A Minibinder for a Partly Hydrophobic Surface of NADH-Quinone Oxidoreductase

The surface covered by the binder comprised a group of strands, a helical segment and a run of loops rich in leucine and proline, with charged side chains scattered among the hydrophobic ones. It belonged to an NADH-quinone oxidoreductase from an unclassified member of candidate division Zixibacteria. Every structure and outcome described here was computed, and nothing about binding was measured.

The target sequence, possibly a single domain of the protein, was: MTIEKLKDKIKEKFNLDCQVEVGLVKILVPKESWGTLAEFLRFEAEFNYFSFITAVDRKEKFEMVARVENLEEKTACEFTTEILPNETLSTLSELWEGAVWQEREVFDLFGIKFENHPDLKRILLPEDYTGYPLKKEFPLDKHYEPYR

The starting minibinder, of 71 residues, was: SKVERYIEIFDALLGRLAEKSRESGEFPPDLIIQLMRNKQRFLMALRRGEDPEMSPPAIELIRRVIRFLNQ

Structure prediction before any mutation:
Amino acid sequence: MTIEKLKDKIKEKFNLDCQVEVGLVKILVPKESWGTLAEFLRFEAEFNYFSFITAVDRKEKFEMVARVENLEEKTACEFTTEILPNETLSTLSELWEGAVWQEREVFDLFGIKFENHPDLKRILLPEDYTGYPLKKEFPLDKHYEPYR
Amino acid sequence: SKVERYIEIFDALLGRLAEKSRESGEFPPDLIIQLMRNKQRFLMALRRGEDPEMSPPAIELIRRVIRFLNQ
């Protein structure tokens, strides 16, 4: 599927606009459509490679970011949503095996819960560790910027 | 890209730290947290289409992690 066809189908199915760069499509998606957009990317658009999932702490909200790739078409798709700190997000672990581990990393370090994840436990820090060290009250490397 | 290769290095070290900590019971939270912070920085650079070099503090962190893994 070409980037232009991908953009058209996303507009048709989800009423979402895409930002297009060379080999990269960026999508801001409502939280409620995160899982269904991901299903479309996995099965209809054939984005079979999972690159990453992470969170950016914006103090009043988390910006959730995932990137998946169609290696045959040499195309990447980044999709982003916003959640409140006490909200959950649908797991991507049923769509991509690579999401299983990375969602556990995100949970471990940000405290973000993924609905229907098969084994959402701390994976890096001890089970009895207090707190989530990548939340906004971050350490104080003075060159660090929240938006980088 | 260099950024993707650096992210792979951090993932490999995080995996080895998690494995060693489970085996030994000795847990290095400061090293894990610093590695994750560096991984996050390179993920953000990847999002921006940037390809920054590994900084001297990040290189020193890697050396300290390797020393921990070898003890």

The binder met the target with two helices and the loop between them. A script chose the mutations, and each mutant was built on the running best and compared with it.

The first mutant, F27E with L43I, ranked far lower than the starting design. F27, in the binder's loop, had rested on target L125 and P126, and L43, in helix 2, on target F52 and T54. The mutant could not be placed reliably. A charge against the nonpolar loop was a plausible cause, although this pair did not isolate it.

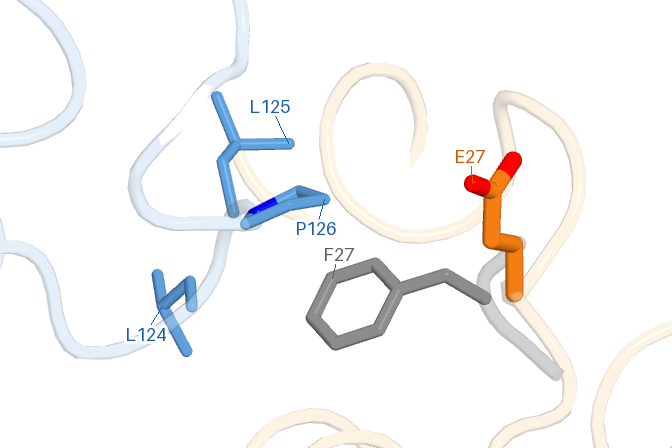
F27E laid onto the earlier pose near target L124, L125 and P126, with the old side chain gray, the new one orange and target residues blue. Only one of the repeated predictions is pictured each time, with dashes for its possible hydrogen bonds; some don't hold up in repeat predictions, and the text doesn't count them.

Q40S alone made predicted affinity fall sharply. From helix 2, the glutamine had hydrogen-bonded to target T54 and the backbone of A55. No dependable pose emerged with serine, which was probably too short to fill the space against this strand.

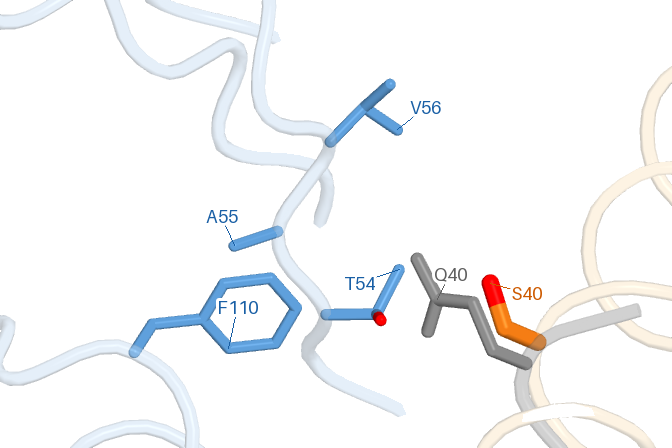
Q40S beside target T54, A55, V56 and F110.

L43I by itself left the ranking essentially unchanged and was not kept. Isoleucine covered target F52 and T54 as leucine had, a tolerance that pointed to F27E as the main liability in the first mutant.

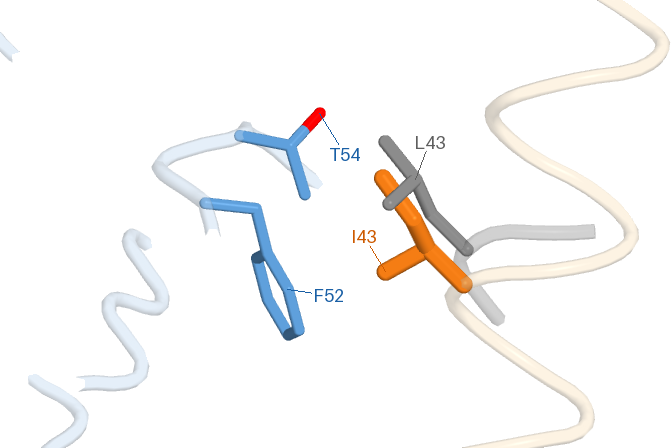
L43I with target F52 and T54.

The mutant carrying A18E and R47Y underperformed in silico. In helix 1, A18 had only grazed target I123, whereas glutamate lay against both I123 and W101. In helix 2, tyrosine kept the arginine's contact with target V65 but gave up its salt bridges to E63 and E78. Either the lost charge pairing or a carboxylate beside hydrophobic residues could have been responsible.

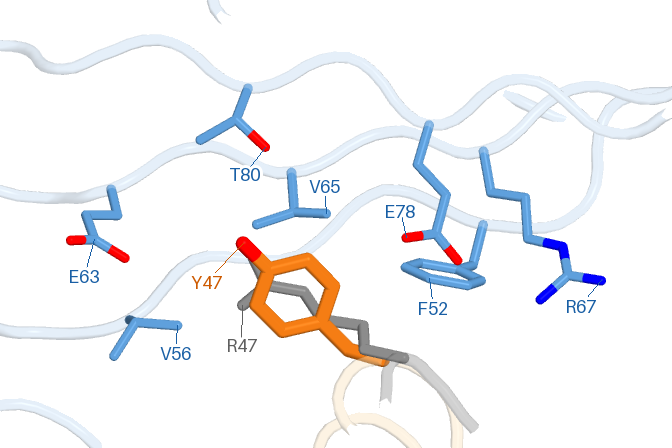
R47Y among target residues including E63, V65 and E78.

With F27S, predicted affinity decreased steeply. The complex was no longer modelled with confidence, presumably because a small hydroxyl side chain could not replace the ring that had covered target L125 and P126.

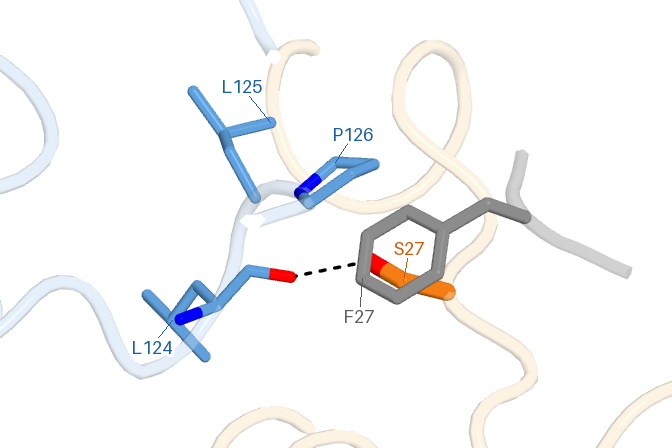
F27S facing target L124, L125 and P126.

F27I, I33M and L43T together ranked far lower. The original residues had touched target L125 and P126, P133, and F52 and T54, respectively. Without a trustworthy pose the loss could not be apportioned, though it agreed with the earlier removals of the ring at binder position 27.

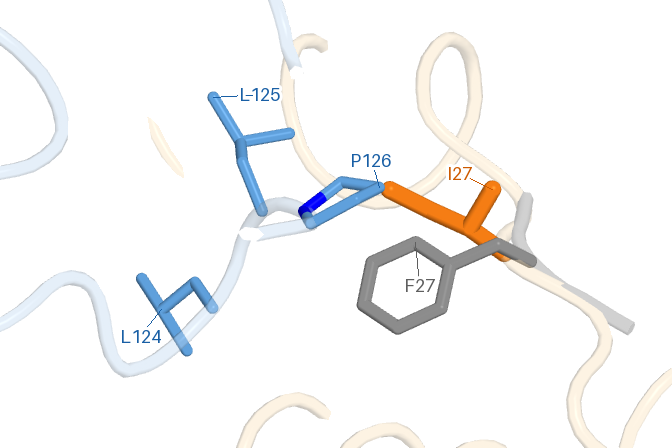
F27I laid onto the earlier pose beside target L124, L125 and P126.

The modelled interface deteriorated badly under I32V, R37N and R47Q. Binder I32 had sat on target L124 and L125, R37 had hydrogen-bonded to the backbone of target P133, and R47 had paired with target E63 and E78. Shortening all three helix 2 residues and removing two positive charges left no reliable placement, and no single mutation could be blamed.

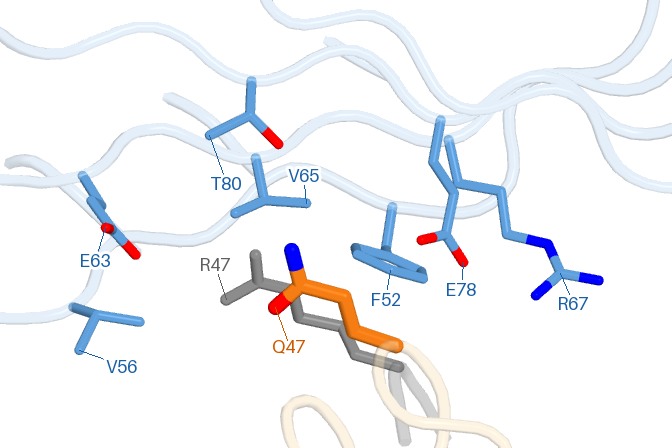
R47Q near target E63, V65, E78 and their neighbours.

E4R outperformed the starting design in silico and became the running best. The glutamate in helix 1 had been close to the similarly charged target E69, and arginine formed a salt bridge with it instead. Exchanging repulsion for attraction apparently outweighed the new proximity to the positive target R67.

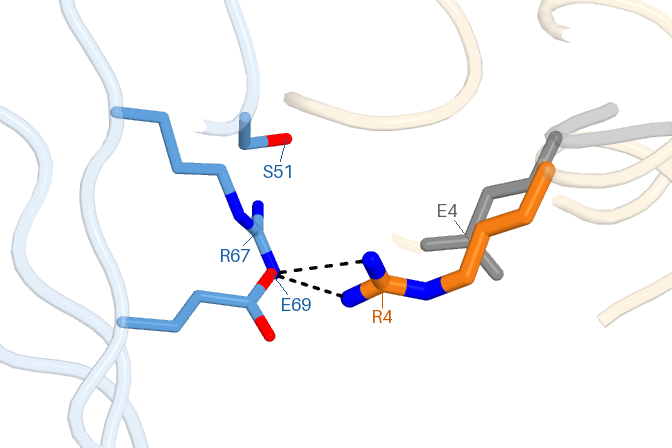
E4R with target S51, R67 and E69.

Adding I32L, Q40R and L43N caused a large fall in predicted affinity. The replaced residues had engaged target L124 and L125 in the loop and F52, T54 and A55 on the strands, and the mutant's position was too uncertain to interpret. A long, charged arginine may have fitted poorly at binder position 40, but it was not tested alone.

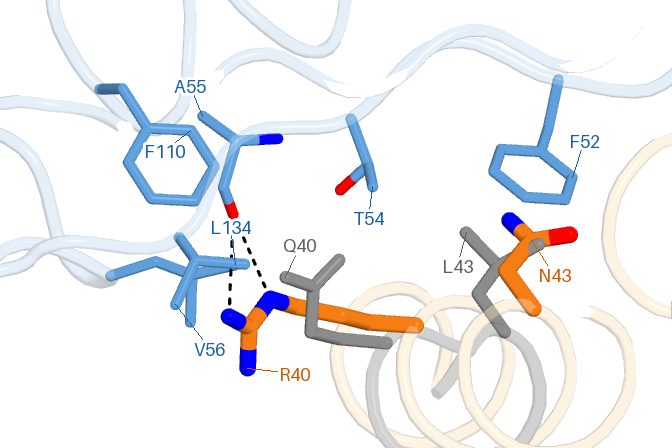
Q40R and L43N near target F52, T54, A55 and F110.

R37N with K39H also ranked far lower. Binder R37 had contacted target P133 and L134, while K39, further along helix 2, had formed a salt bridge with target E105. No credible pose was obtained, but a shorter, mostly neutral histidine would be unlikely to preserve that bridge.

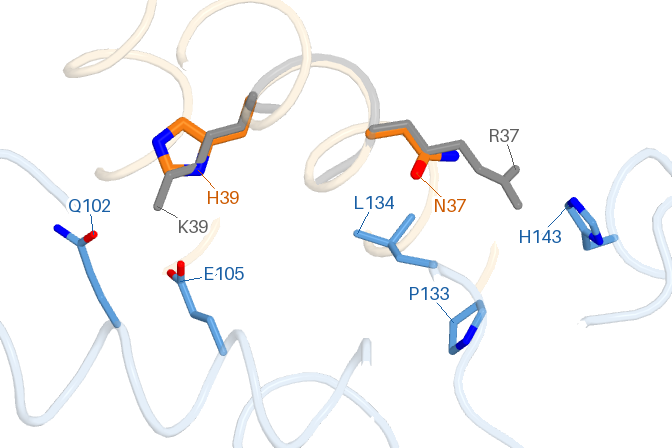
R37N and K39H laid onto the earlier pose near target E105, P133 and L134.

L43I, repeated in the presence of R4, made no appreciable difference to predicted affinity and was left behind. Isoleucine again lay on target F52 and T54, which seemed indifferent to the branching of the side chain.

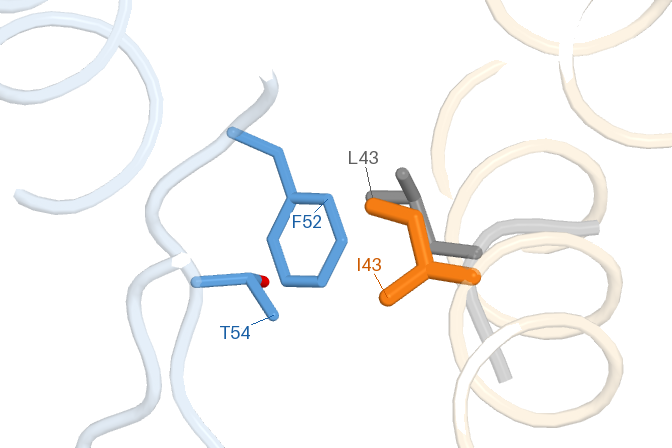
L43I against target F52 and T54.

A18Q underperformed severely in silico. In the running best, the alanine was tucked against target W101, whereas glutamine lost that contact and merely brushed I123. A small residue may have let helix 1 approach the tryptophan, although these contacts did not explain why the earlier mutant containing A18E had suffered less.

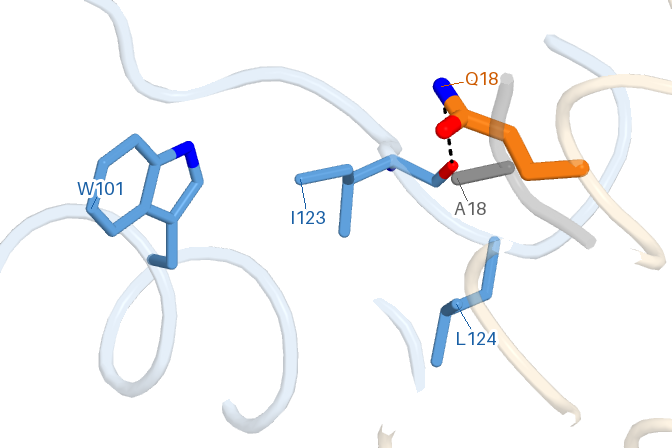
A18Q beside target W101, I123 and L124.

Predicted affinity rose with F27Y, Q40I and L43Q, and all three were carried forward. Tyrosine preserved the aromatic contact with target L124, L125 and P126. Isoleucine exchanged the hydrogen bonds to target T54 and A55 for nonpolar contact with F110, and the new glutamine stayed on target F52. The credit could not be divided, but those hydrogen bonds were evidently dispensable here, suggesting that serine at position 40 had lacked the bulk to compensate for them.

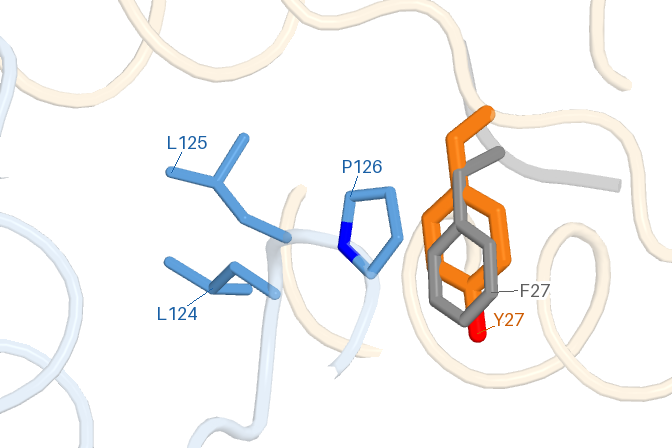
F27Y with target L124, L125 and P126.

G15L improved the modelled interface and joined the running best. Glycine in helix 1 had scarcely reached target W101, whereas leucine settled against it. Covering the indole ring was the likely benefit, perhaps helped by leucine's greater preference for a helix.

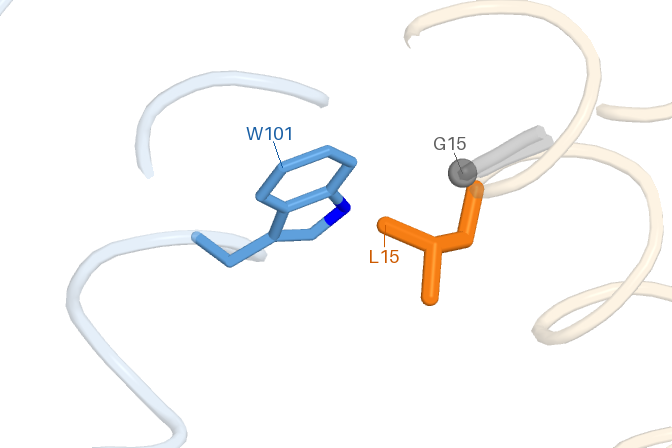
G15L beside target W101.

The mutant with P29V and R47M ranked higher and became the running best. Early in helix 2, valine kept the proline's contact with target Y129 and added L125. Methionine lost the salt bridge to target E63 and the hydrogen bond to T80, but retained V65 and E78, gained F52, and removed a positive charge near target R58. Either mutation could have supplied the gain.

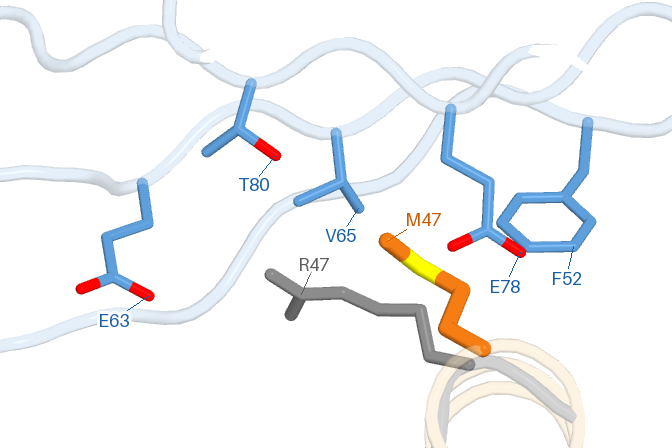
R47M among target F52, E63, V65, E78 and T80.

Predicted affinity held about level with M47A, which was not adopted. Alanine made only glancing contact with target K26, F52 and E78, while binder M44 took up contact with target V65. The methionine side chain thus appeared expendable, hinting that the preceding gain had come from V29 or from removing the arginine.

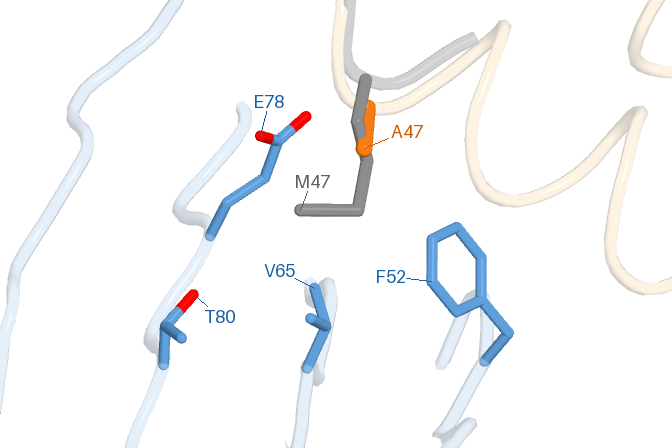
M47A near target F52, V65, E78 and T80.

K39E decreased predicted affinity greatly. The lysine's salt bridge with target E105 gave way to two neighbouring carboxylates. As a single mutation, it offered good evidence that this position favored a positive charge.

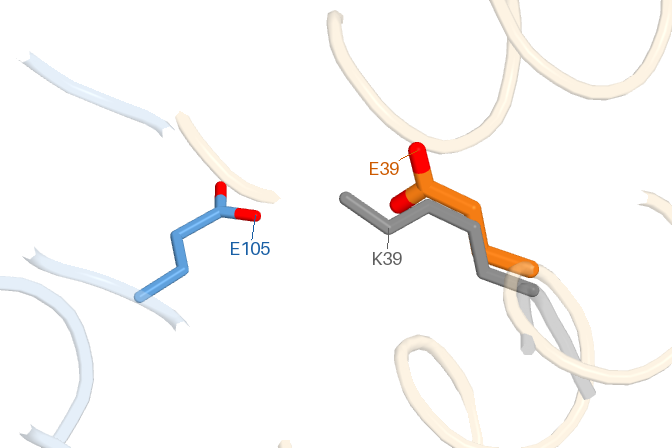
K39E opposite target E105.

R41E ranked about the same as the running best and was not retained. Neither residue at this helix 2 position touched the target consistently, which probably explained why this charge reversal was tolerated.

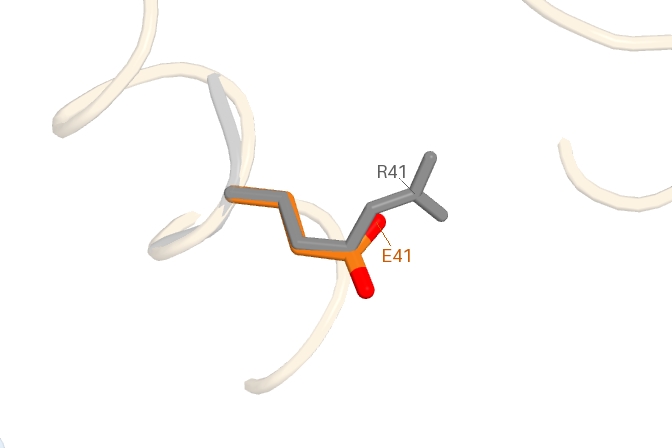
R41E, with no target residue near enough to be drawn.

D11E, L15Y and I40L together underperformed in silico. In helix 1, E11 gained a hydrogen bond to target W101 but remained near the negative E105. Binder Y15 still lay on target W101, and L40 on target F110. A poorer steric fit was possible, but the contacts did not account for the decline.

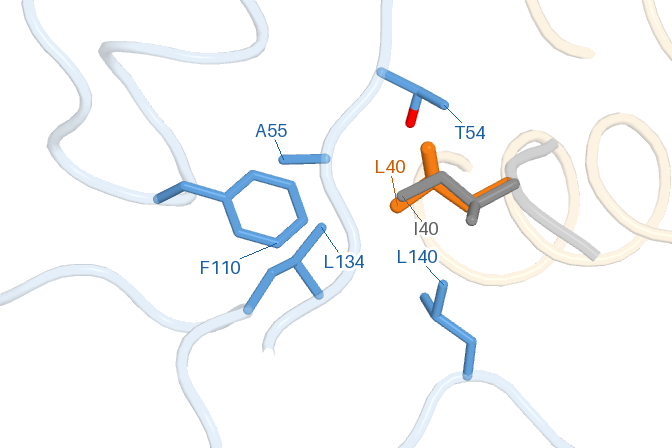
I40L near target T54, A55, F110, L134 and L140.

The best design overall carried E4R, G15L, F27Y, P29V, Q40I, L43Q and R47M. It ranked far higher than the start, and its interface was predicted with confidence.

Its sequence was: SKVRRYIEIFDALLLRLAEKSRESGEYPVDLIIQLMRNKIRFQMALMRGEDPEMSPPAIELIRRVIRFLNQ

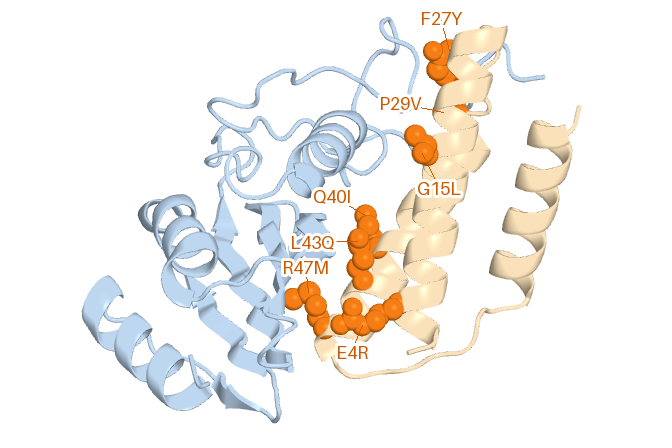
The final complex, with the target pale blue, the binder pale orange and side chains differing from the start as orange spheres.

The predictions favored a hydrophobic interface supported by matched charges. Over target L124 to P126, they preferred phenylalanine or tyrosine at binder position 27, accompanied by the nonpolar V29 and I32. At target W101, they favored leucine at binder position 15 and a small alanine at 18. Position 40 accommodated glutamine bonded to the strand or, in the best design, isoleucine against target F110. Positive residues were preferred at binder positions 4 and 39, opposite target E69 and E105, while positions 41, 43 and 47 allowed some latitude. The changes to avoid, by these predictions, were losing the ring at 27, placing a long polar residue at 18, shrinking 40 to serine, and putting an acid at 4 or 39.